Target, a sigma-70 family RNA polymerase sigma factor from Bacillaceae: MKLEELYKEVYPRIYAFFYVKTVNKQIAEDLTQEVFYQAIKKFHTFSYESTLDTWLFAIAKNRLRNFYRSKRYQNLLLEKLPKEERNPISPEEQLLEKEKQKTLNEAINQLEDVPKEIVMLRVYGELSFKEIATLVNKSENHTRIIFHRAKLIIQKELDDQNG

Starting minibinder, 64 residues: SVRKALHGTIDELPSVLRRLKTADDVAEADRLDARLQTLMSEYLVLLLRIWSNGNDDVDPRKVQ

Predicted structure:
């Protein structure tokens, strides 16, 4: 698969991965663009020992780690207060959708870091368990077990909130 | 109907992202951002339903 065709297919998946992790549209866009910039710049070094998808998500993990170490991330932690007036007037439908998204985000955030990453790579990265196992340095079977447990935790939290 | 909803979410997500990248109007950008959040949440819920029935290996893009 050529990199241009992969861009159309994989860009939404990488963006979604970053968006869930950062909960910020502009940061997700910036990180996604950086992944593809690095991919284009380094494409001649791609060894074909992994799928292009796995390679791109390895770059994405690296960029996300660098972001969490950055002063930009620290500044975002300090800028939380202005968001309280984000939606001064909201239709009832928007309020209901926000409540569902908040509930889902809370269920995901209860997961430990590795299970959460595996879920995000599976759901939004759409990677196989073999590909995810490579990215998180675990066996495929261990990755499946961790994912299964994380899935049940999320489902339980969502079911409890419907009750 | 879960399969149909999943395919709709998969198809719409790239379109919303493309429009968001080119949106000039703040109100349109906010609406597209809200739609994106809804689509991502729906995608997760739909996949959890599919995978609850013992189909953990099902590739989301290959659901028929």
């Amino acid at each position: 698969m050529k990199l241009e065709e992969l861009y159309k297919e994989v860009y939404p998946r990488i963006y979604a991965f970053f968006y869930v992790k950062t909960v910020n549209k502009q940061i997700a866009e910036d990180l996604t663009q950086e992944v593809f910039y690095q991919a284009i710049k380094k494409f001649h070094t791609f060894s074909y020992e992994s799928t292009l998808d796995t390679w791109l998500f390895a770059i994405a993990k690296n960029r996300l780690r660098n972001f969490y170490r950055s002063k930009r991330y620290q500044n975002l932690l300090l800028e939380k207060l202005p968001k309280e007036e984000r939606n001064p007037i909201s239709p009832e439908e928007q309020l209901l959708e926000k409540e569902k998204q908040k509930t889902l985000n809370e269920a995901i955030n209860q997961l430990e870091d590795v299970p959460k990453e595996i879920v995000m790579l599976r759901v939004y990265g759409e990677l196989s368990f073999k590909e995810i196992a490579t990215l998180v340095n675990k066996s495929e079977n261990h990755t499946r077990i961790i994912f299964h447990r994380a899935k049940l935790i999320i489902q339980k939290e969502l079911d409890d909130q419907n009750g | 109907s879960v399969r149909k909803a999943l395919h709709g979410t998969i198809d719409e997500l790239p379109s919303v992202l493309r429009r968001l990248k080119t949106a000039d109007d703040v109100a349109e950008a906010d609406r597209l951002d809200a739609r994106l959040q809804t689509l991502m949440s729906e995608y997760l819920v739909l996949l959890l339903r599919i995978w609850s029935n013992g189909n953990d290996d099902v590739d989301p893009r290959k659901v028929q």

The site was a largely helical surface combining nonpolar and aromatic target residues (Y15, Y19, L104, V123, Y124, F147) with charged ones (K25, R122, E126, R144, K151). The binder's second helix lay along it, with further contacts from the first helix and the loops, including the C-terminal tail. All structures and binding effects described here were computed, and none was measured.

The first variant combined D33E and W51L. Binder D33 had hydrogen-bonded to target Y19 and touched K25, while W51 had packed against target R122, V123 and F147, with a backbone hydrogen bond to K151. Predicted affinity fell, and the complex could not be modelled reliably. A longer acid may have misplaced the hydrogen bond, or leucine may have covered too little of the tryptophan's surface.

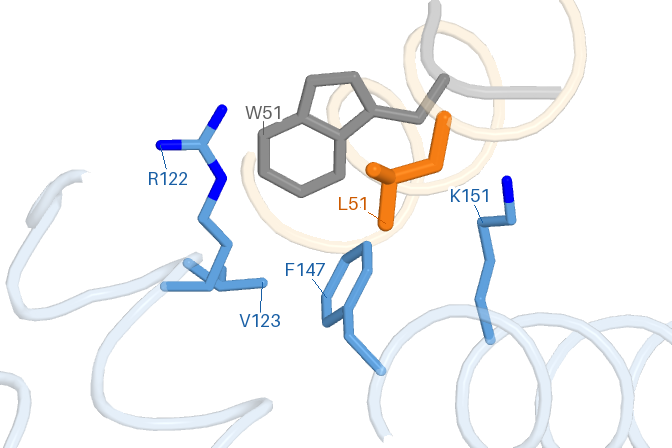
W51L laid onto the earlier pose near target R122, V123, F147 and K151, with the old side chain gray, the new one orange and target residues blue. The close-ups each come from a single predicted structure, whose polar contacts are dashed; the text follows the consensus of the predictions, so the two can differ.

L36V and D56Q altered a helix residue resting on target Y15 and a tail residue that formed a salt bridge with target K151 and a backbone hydrogen bond to R122. The pair was predicted to impair binding, and the binder's placement became uncertain. Glutamine lacks the charge for that bridge and valine is shorter and less suited to a helix, so either could have been responsible.

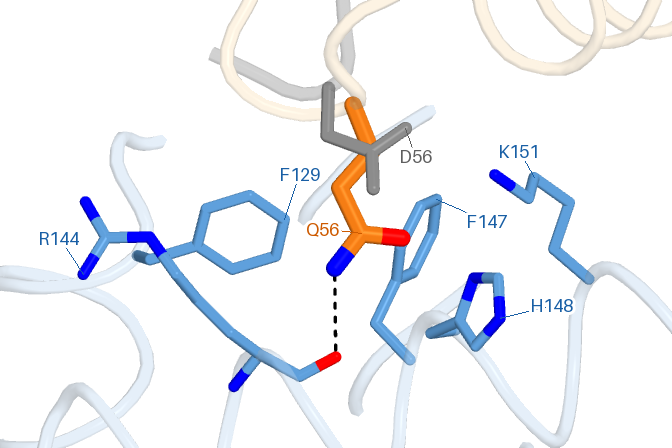
D56Q among target F129, R144, F147, H148 and K151.

L36R came with V58I, at a tail position that only grazed target R122. The modelled interaction got weaker, with no dependable pose. Arginine would trade the leucine's nonpolar contact with target Y15 for a positive charge near K25, a plausible but unisolated cause.

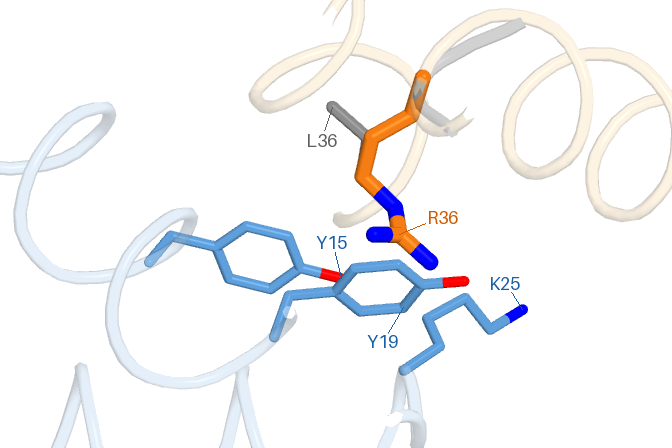
L36R laid onto the earlier pose beside target Y15, Y19 and K25.

The next variant carried L47K and D59Y. Binder L47 had packed against target V123, whereas D59 had no persistent partner. Predicted affinity decreased, and the docking was unresolved. Placing a charge against valine seemed the likelier liability, although the tyrosine may have contributed.

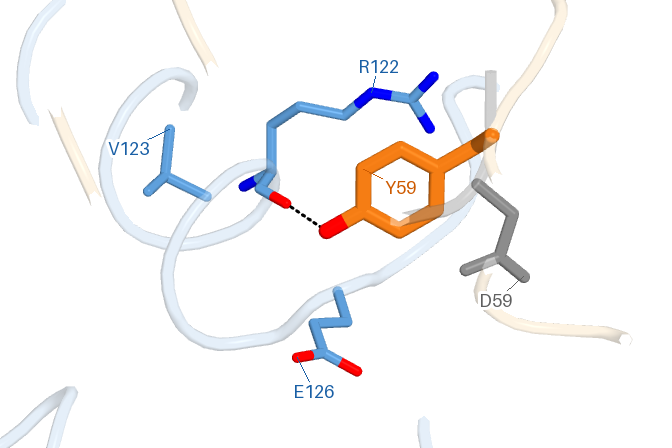
D59Y with target R122, V123 and E126.

V58E and R61D made the tail more acidic. V58 had brushed target R122, and R61 had formed a salt bridge with target E126 while lying near the like-charged R13. These mutations were expected to hurt, and no trustworthy complex emerged. Reversing the charge at 61 would turn attraction to E126 into repulsion, perhaps outweighing any relief near R13.

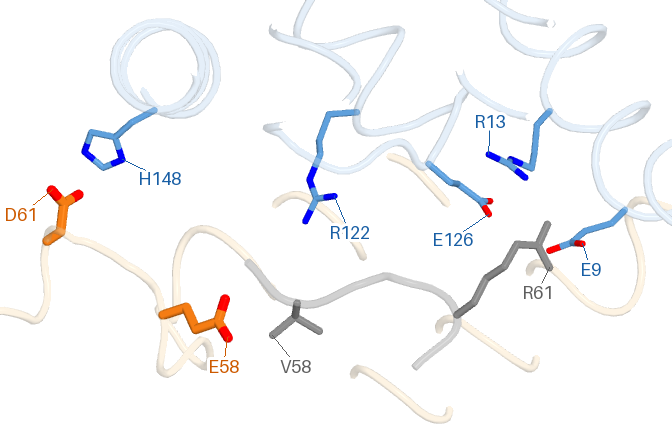
R61D and V58E laid onto the earlier pose near target E9, R13, R122, E126 and H148.

L48F enlarged a residue that packed against target K151 and I154 and hydrogen-bonded through its backbone to Q155. Predicted affinity fell, leaving the binding mode in doubt. The rigid ring probably fitted less well than leucine against this target helix.

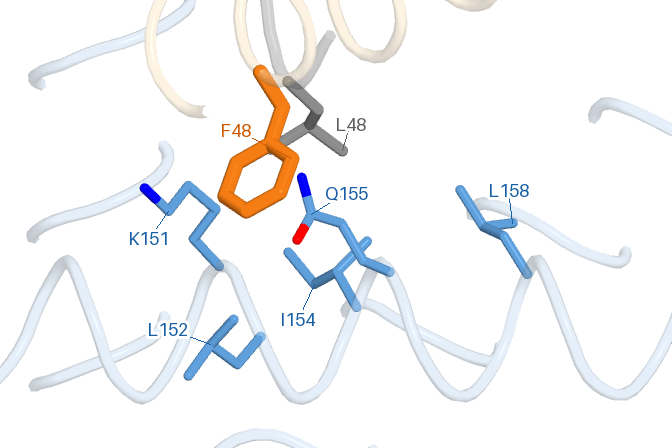
L48F laid onto the earlier pose against target K151, L152, I154, Q155 and L158.

N55G removed a side chain in the loop after the second helix that had no lasting contact with the target. Predicted affinity rose, and this variant became the current lead. G55 made no steady contact either, but neighbouring D56 gained a hydrogen bond to target H148, while W51 lost its backbone bond to K151. Glycine tolerates backbone angles that other residues disfavor and may have let the tail settle more comfortably.

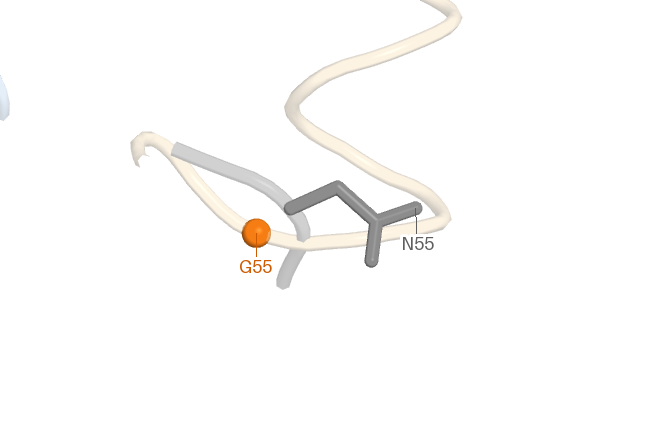
N55G, with no target residue near enough to be drawn.

On this new background, E42A replaced a second-helix residue with no steady target partner. The mutation was predicted to impair binding. Alanine also lacked a partner, so the contacts did not explain the result.

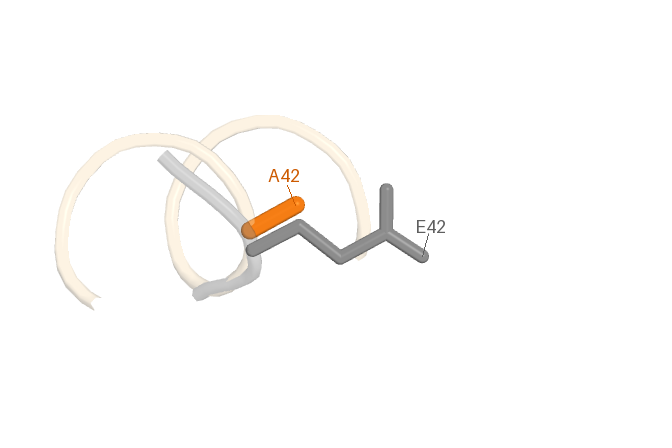
E42A, with no target residue within drawing range.

L47R changed only the leucine that sat against target V123. Predicted affinity dropped sharply, and the binder could not be placed with confidence. Together with the earlier lysine variant, this suggested that a long cationic side chain is a poor substitute at this nonpolar contact.

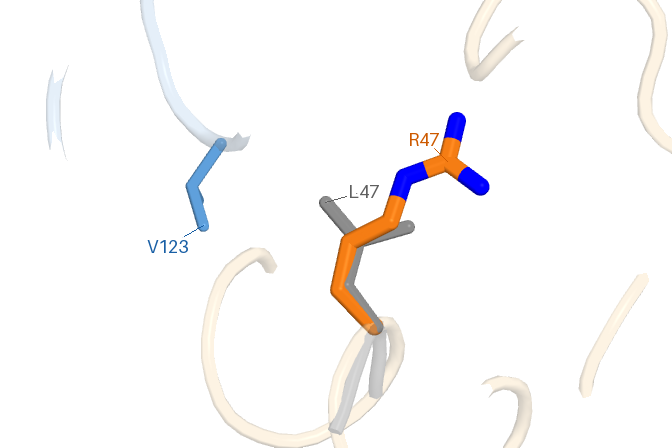
L47R next to target V123.

L47R was then paired with P14V, which replaced a first-helix proline touching target P12. The modelled interaction became much weaker, again without a reliable pose. Arginine alone had done similar damage, so little could be inferred about the valine.

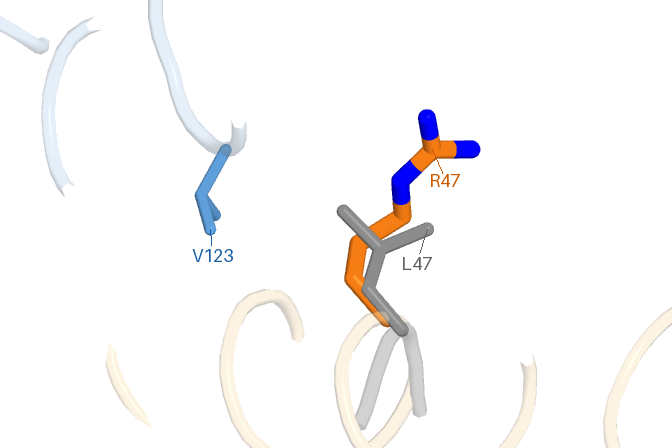
L47R and target V123 in the double mutant.

V58A and V63A shortened two tail residues. In the current lead, V58 made a backbone hydrogen bond to target R122, and V63 had no regular contact. Predicted affinity decreased. A58 barely reached R122 and A63 remained unengaged, while binder R61 stopped packing on target E126 and Y43 began to. The valines may have helped hold the tail in position, since a backbone bond was lost although only side chains changed.

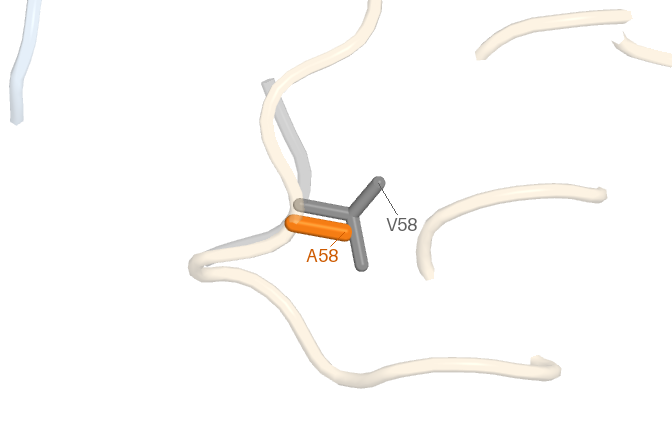
V58A, with no target residue close enough to show.

P14V and V58A together altered the contacts with target P12 and R122, at opposite ends of the site. Predicted affinity fell steeply, and no well-defined complex was obtained. Disturbing both ends at once may have been costly, but the shares could not be separated.

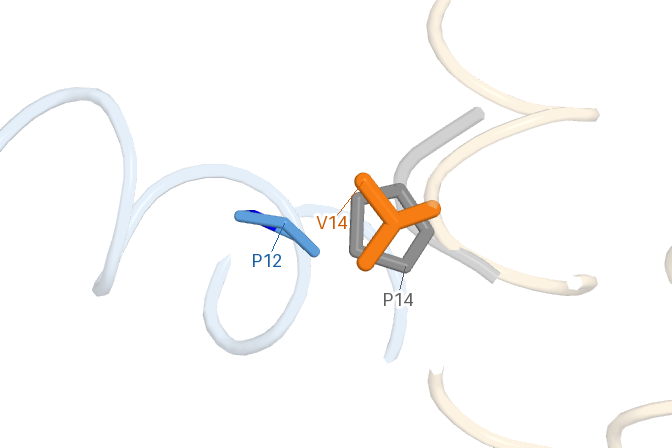
P14V laid onto the earlier pose at target P12.

P14V, at the contact with target P12, was next combined with R49K, at a second-helix position without a steady partner. The combination was expected to hurt. V14 still packed on P12, and K49 stayed unengaged. Binder L20 lost target K25 and L44 lost L104, while D57 gained packing on R144. The lost nonpolar contacts may have outweighed that gain.

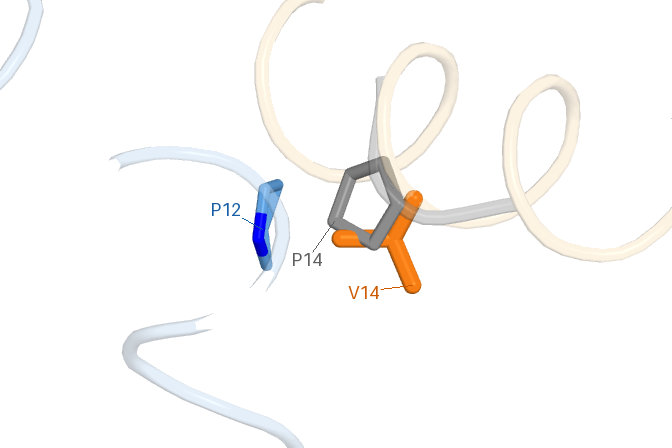
P14V beside target P12 in the variant also carrying R49K.

P14V was also made alone, changing just the proline against target P12. The modelled interaction got weaker. Valine kept that contact, binder S41 gained packing on target L104, and D57 gained it on F129 and R144. These additions offered no explanation for the decline.

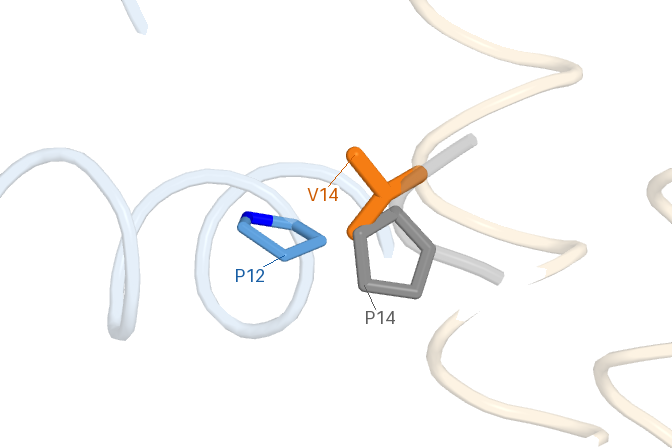
The single mutation P14V beside target P12.

W51L by itself reduced the side chain spanning target R122, V123 and F147. It was predicted to impair binding severely, and the pose became unreliable. The broad indole ring can lie against arginine, valine and phenylalanine together, a surface that leucine was probably too small to cover.

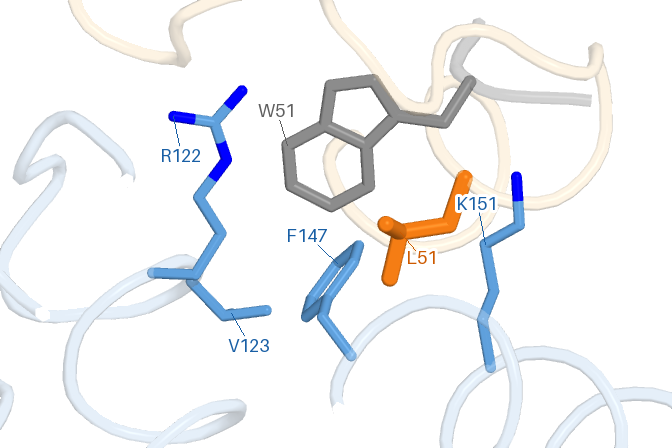
W51L facing target R122, V123, F147 and K151.

R61V removed the arginine that packed on and paired with target E126, near R13. Predicted affinity decreased greatly, with no credible docking. Like the earlier aspartate, valine offered neither the reach nor the positive charge, suggesting that the E126 interaction mattered more than the repulsion from R13.

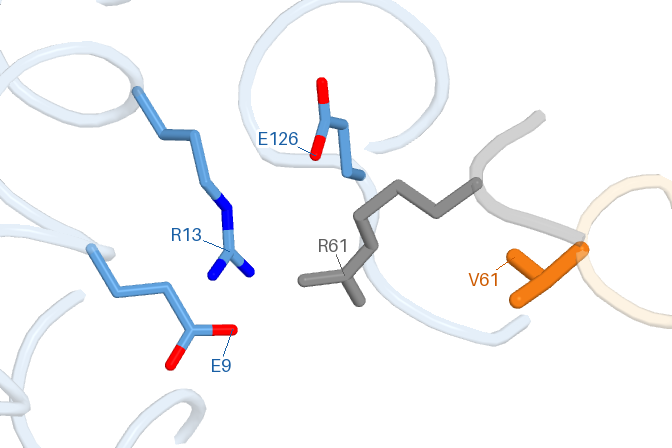
R61V laid onto the earlier pose near target E9, R13 and E126.

Another variant joined P14V, at the contact with target P12, to L46E, at a second-helix leucine with no steady target contact. Predicted affinity increased greatly, making this the current lead. E46 remained off the interface, but V14 now packed against target Y11, Y15 and E29. Binder R3 gained packing and a salt bridge with target E126, and H7 reached P12, while L17 left P12 and Y15 and L20 left K25.

The first helix thus appeared to have shifted along the target. Because P14V alone had been expected to hurt, the gain evidently required L46E, which may have changed how the binder's helices packed together. L46E was never tested alone, so it remained unknown whether the valine was also needed.

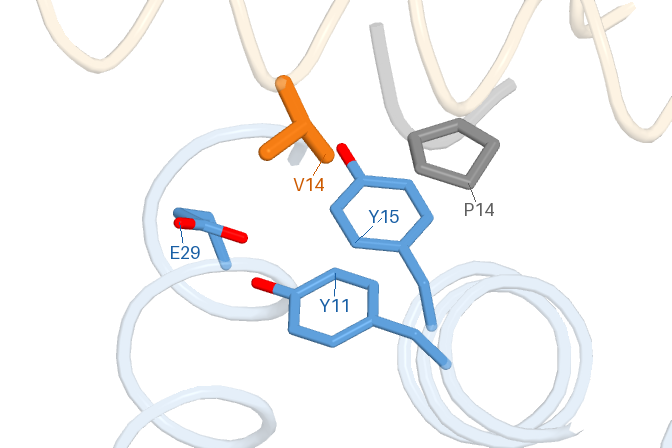
P14V with target Y11, Y15 and E29, the old binder laid onto the new pose.

L13Y and D33S were introduced into this lead. Binder L13 had packed on target K25, and D33 had packed against Y19 and K25, hydrogen-bonding to the former and forming a salt bridge with the latter. Predicted affinity fell. Y13 kept K25 and added Y15, but S33 only skimmed K25 and E85. Binder L36 also lost Y19, and R61 lost a hydrogen bond to the E126 backbone. Loss of the aspartate's polar contacts was the likelier cause, though it was not isolated.

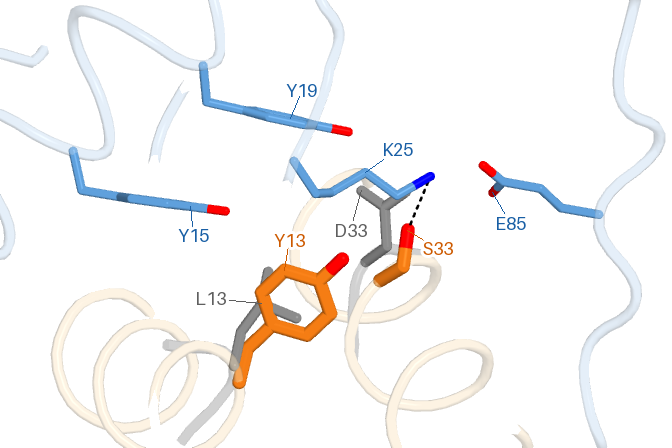
D33S and L13Y near target Y15, Y19, K25 and E85.

M40Y replaced a methionine nestled among target A16, Y19, V20 and Y124, with a backbone hydrogen bond to Y124. The modelled interaction got far weaker, and the binder had no dependable placement. Flexible methionine can conform to such a pocket, whereas a rigid tyrosine with a polar tip probably could not.

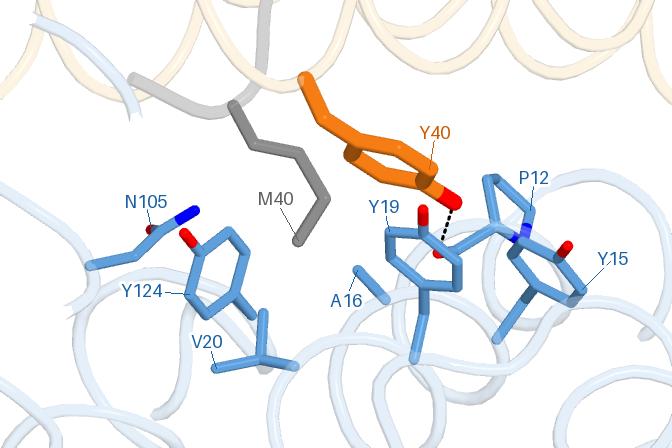
M40Y among target P12, Y15, A16, Y19, V20, N105 and Y124.

The best design carried P14V, L46E and N55G. It had a confidently modelled interface and a much higher predicted affinity than the starting design.

Final sequence: SVRKALHGTIDELVSVLRRLKTADDVAEADRLDARLQTLMSEYLVELLRIWSNGGDDVDPRKVQ

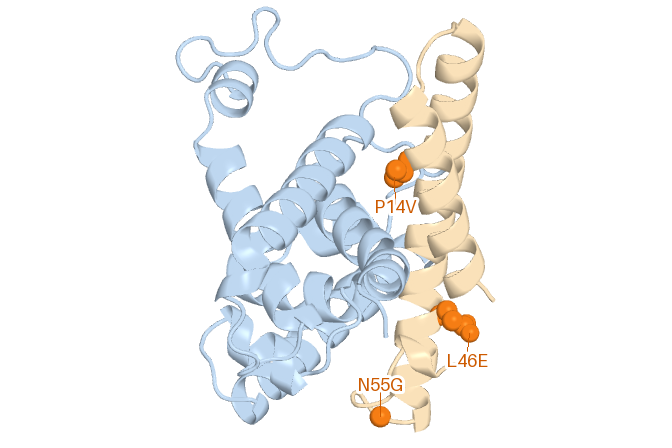
The whole final complex, with the target pale blue, the binder pale orange and side chains that differ from the start as orange spheres.

For this target, the predictions favor a closely fitted nonpolar face on the binder's second helix: flexible M40 in the pocket formed by target A16, Y19, V20 and Y124, L47 against V123, L48 against K151 and Q155, and a large aromatic W51 across R122, V123 and F147. Around it they favor complementary charges, most clearly binder R61 at target E126 and, on evidence from paired mutations, D33 at Y19 and K25 and D56 at K151. They also favor glycine at binder position 55, and V14 together with E46, which brought the first helix against target Y11, Y15 and E29. They disfavor aromatic rings at binder positions 40 and 48, a positive charge at 47, a smaller side chain at 51, loss of the positive charge at 61, and V14 without E46. Positions away from the interface should not be assumed neutral, since mutations there moved predicted affinity in both directions.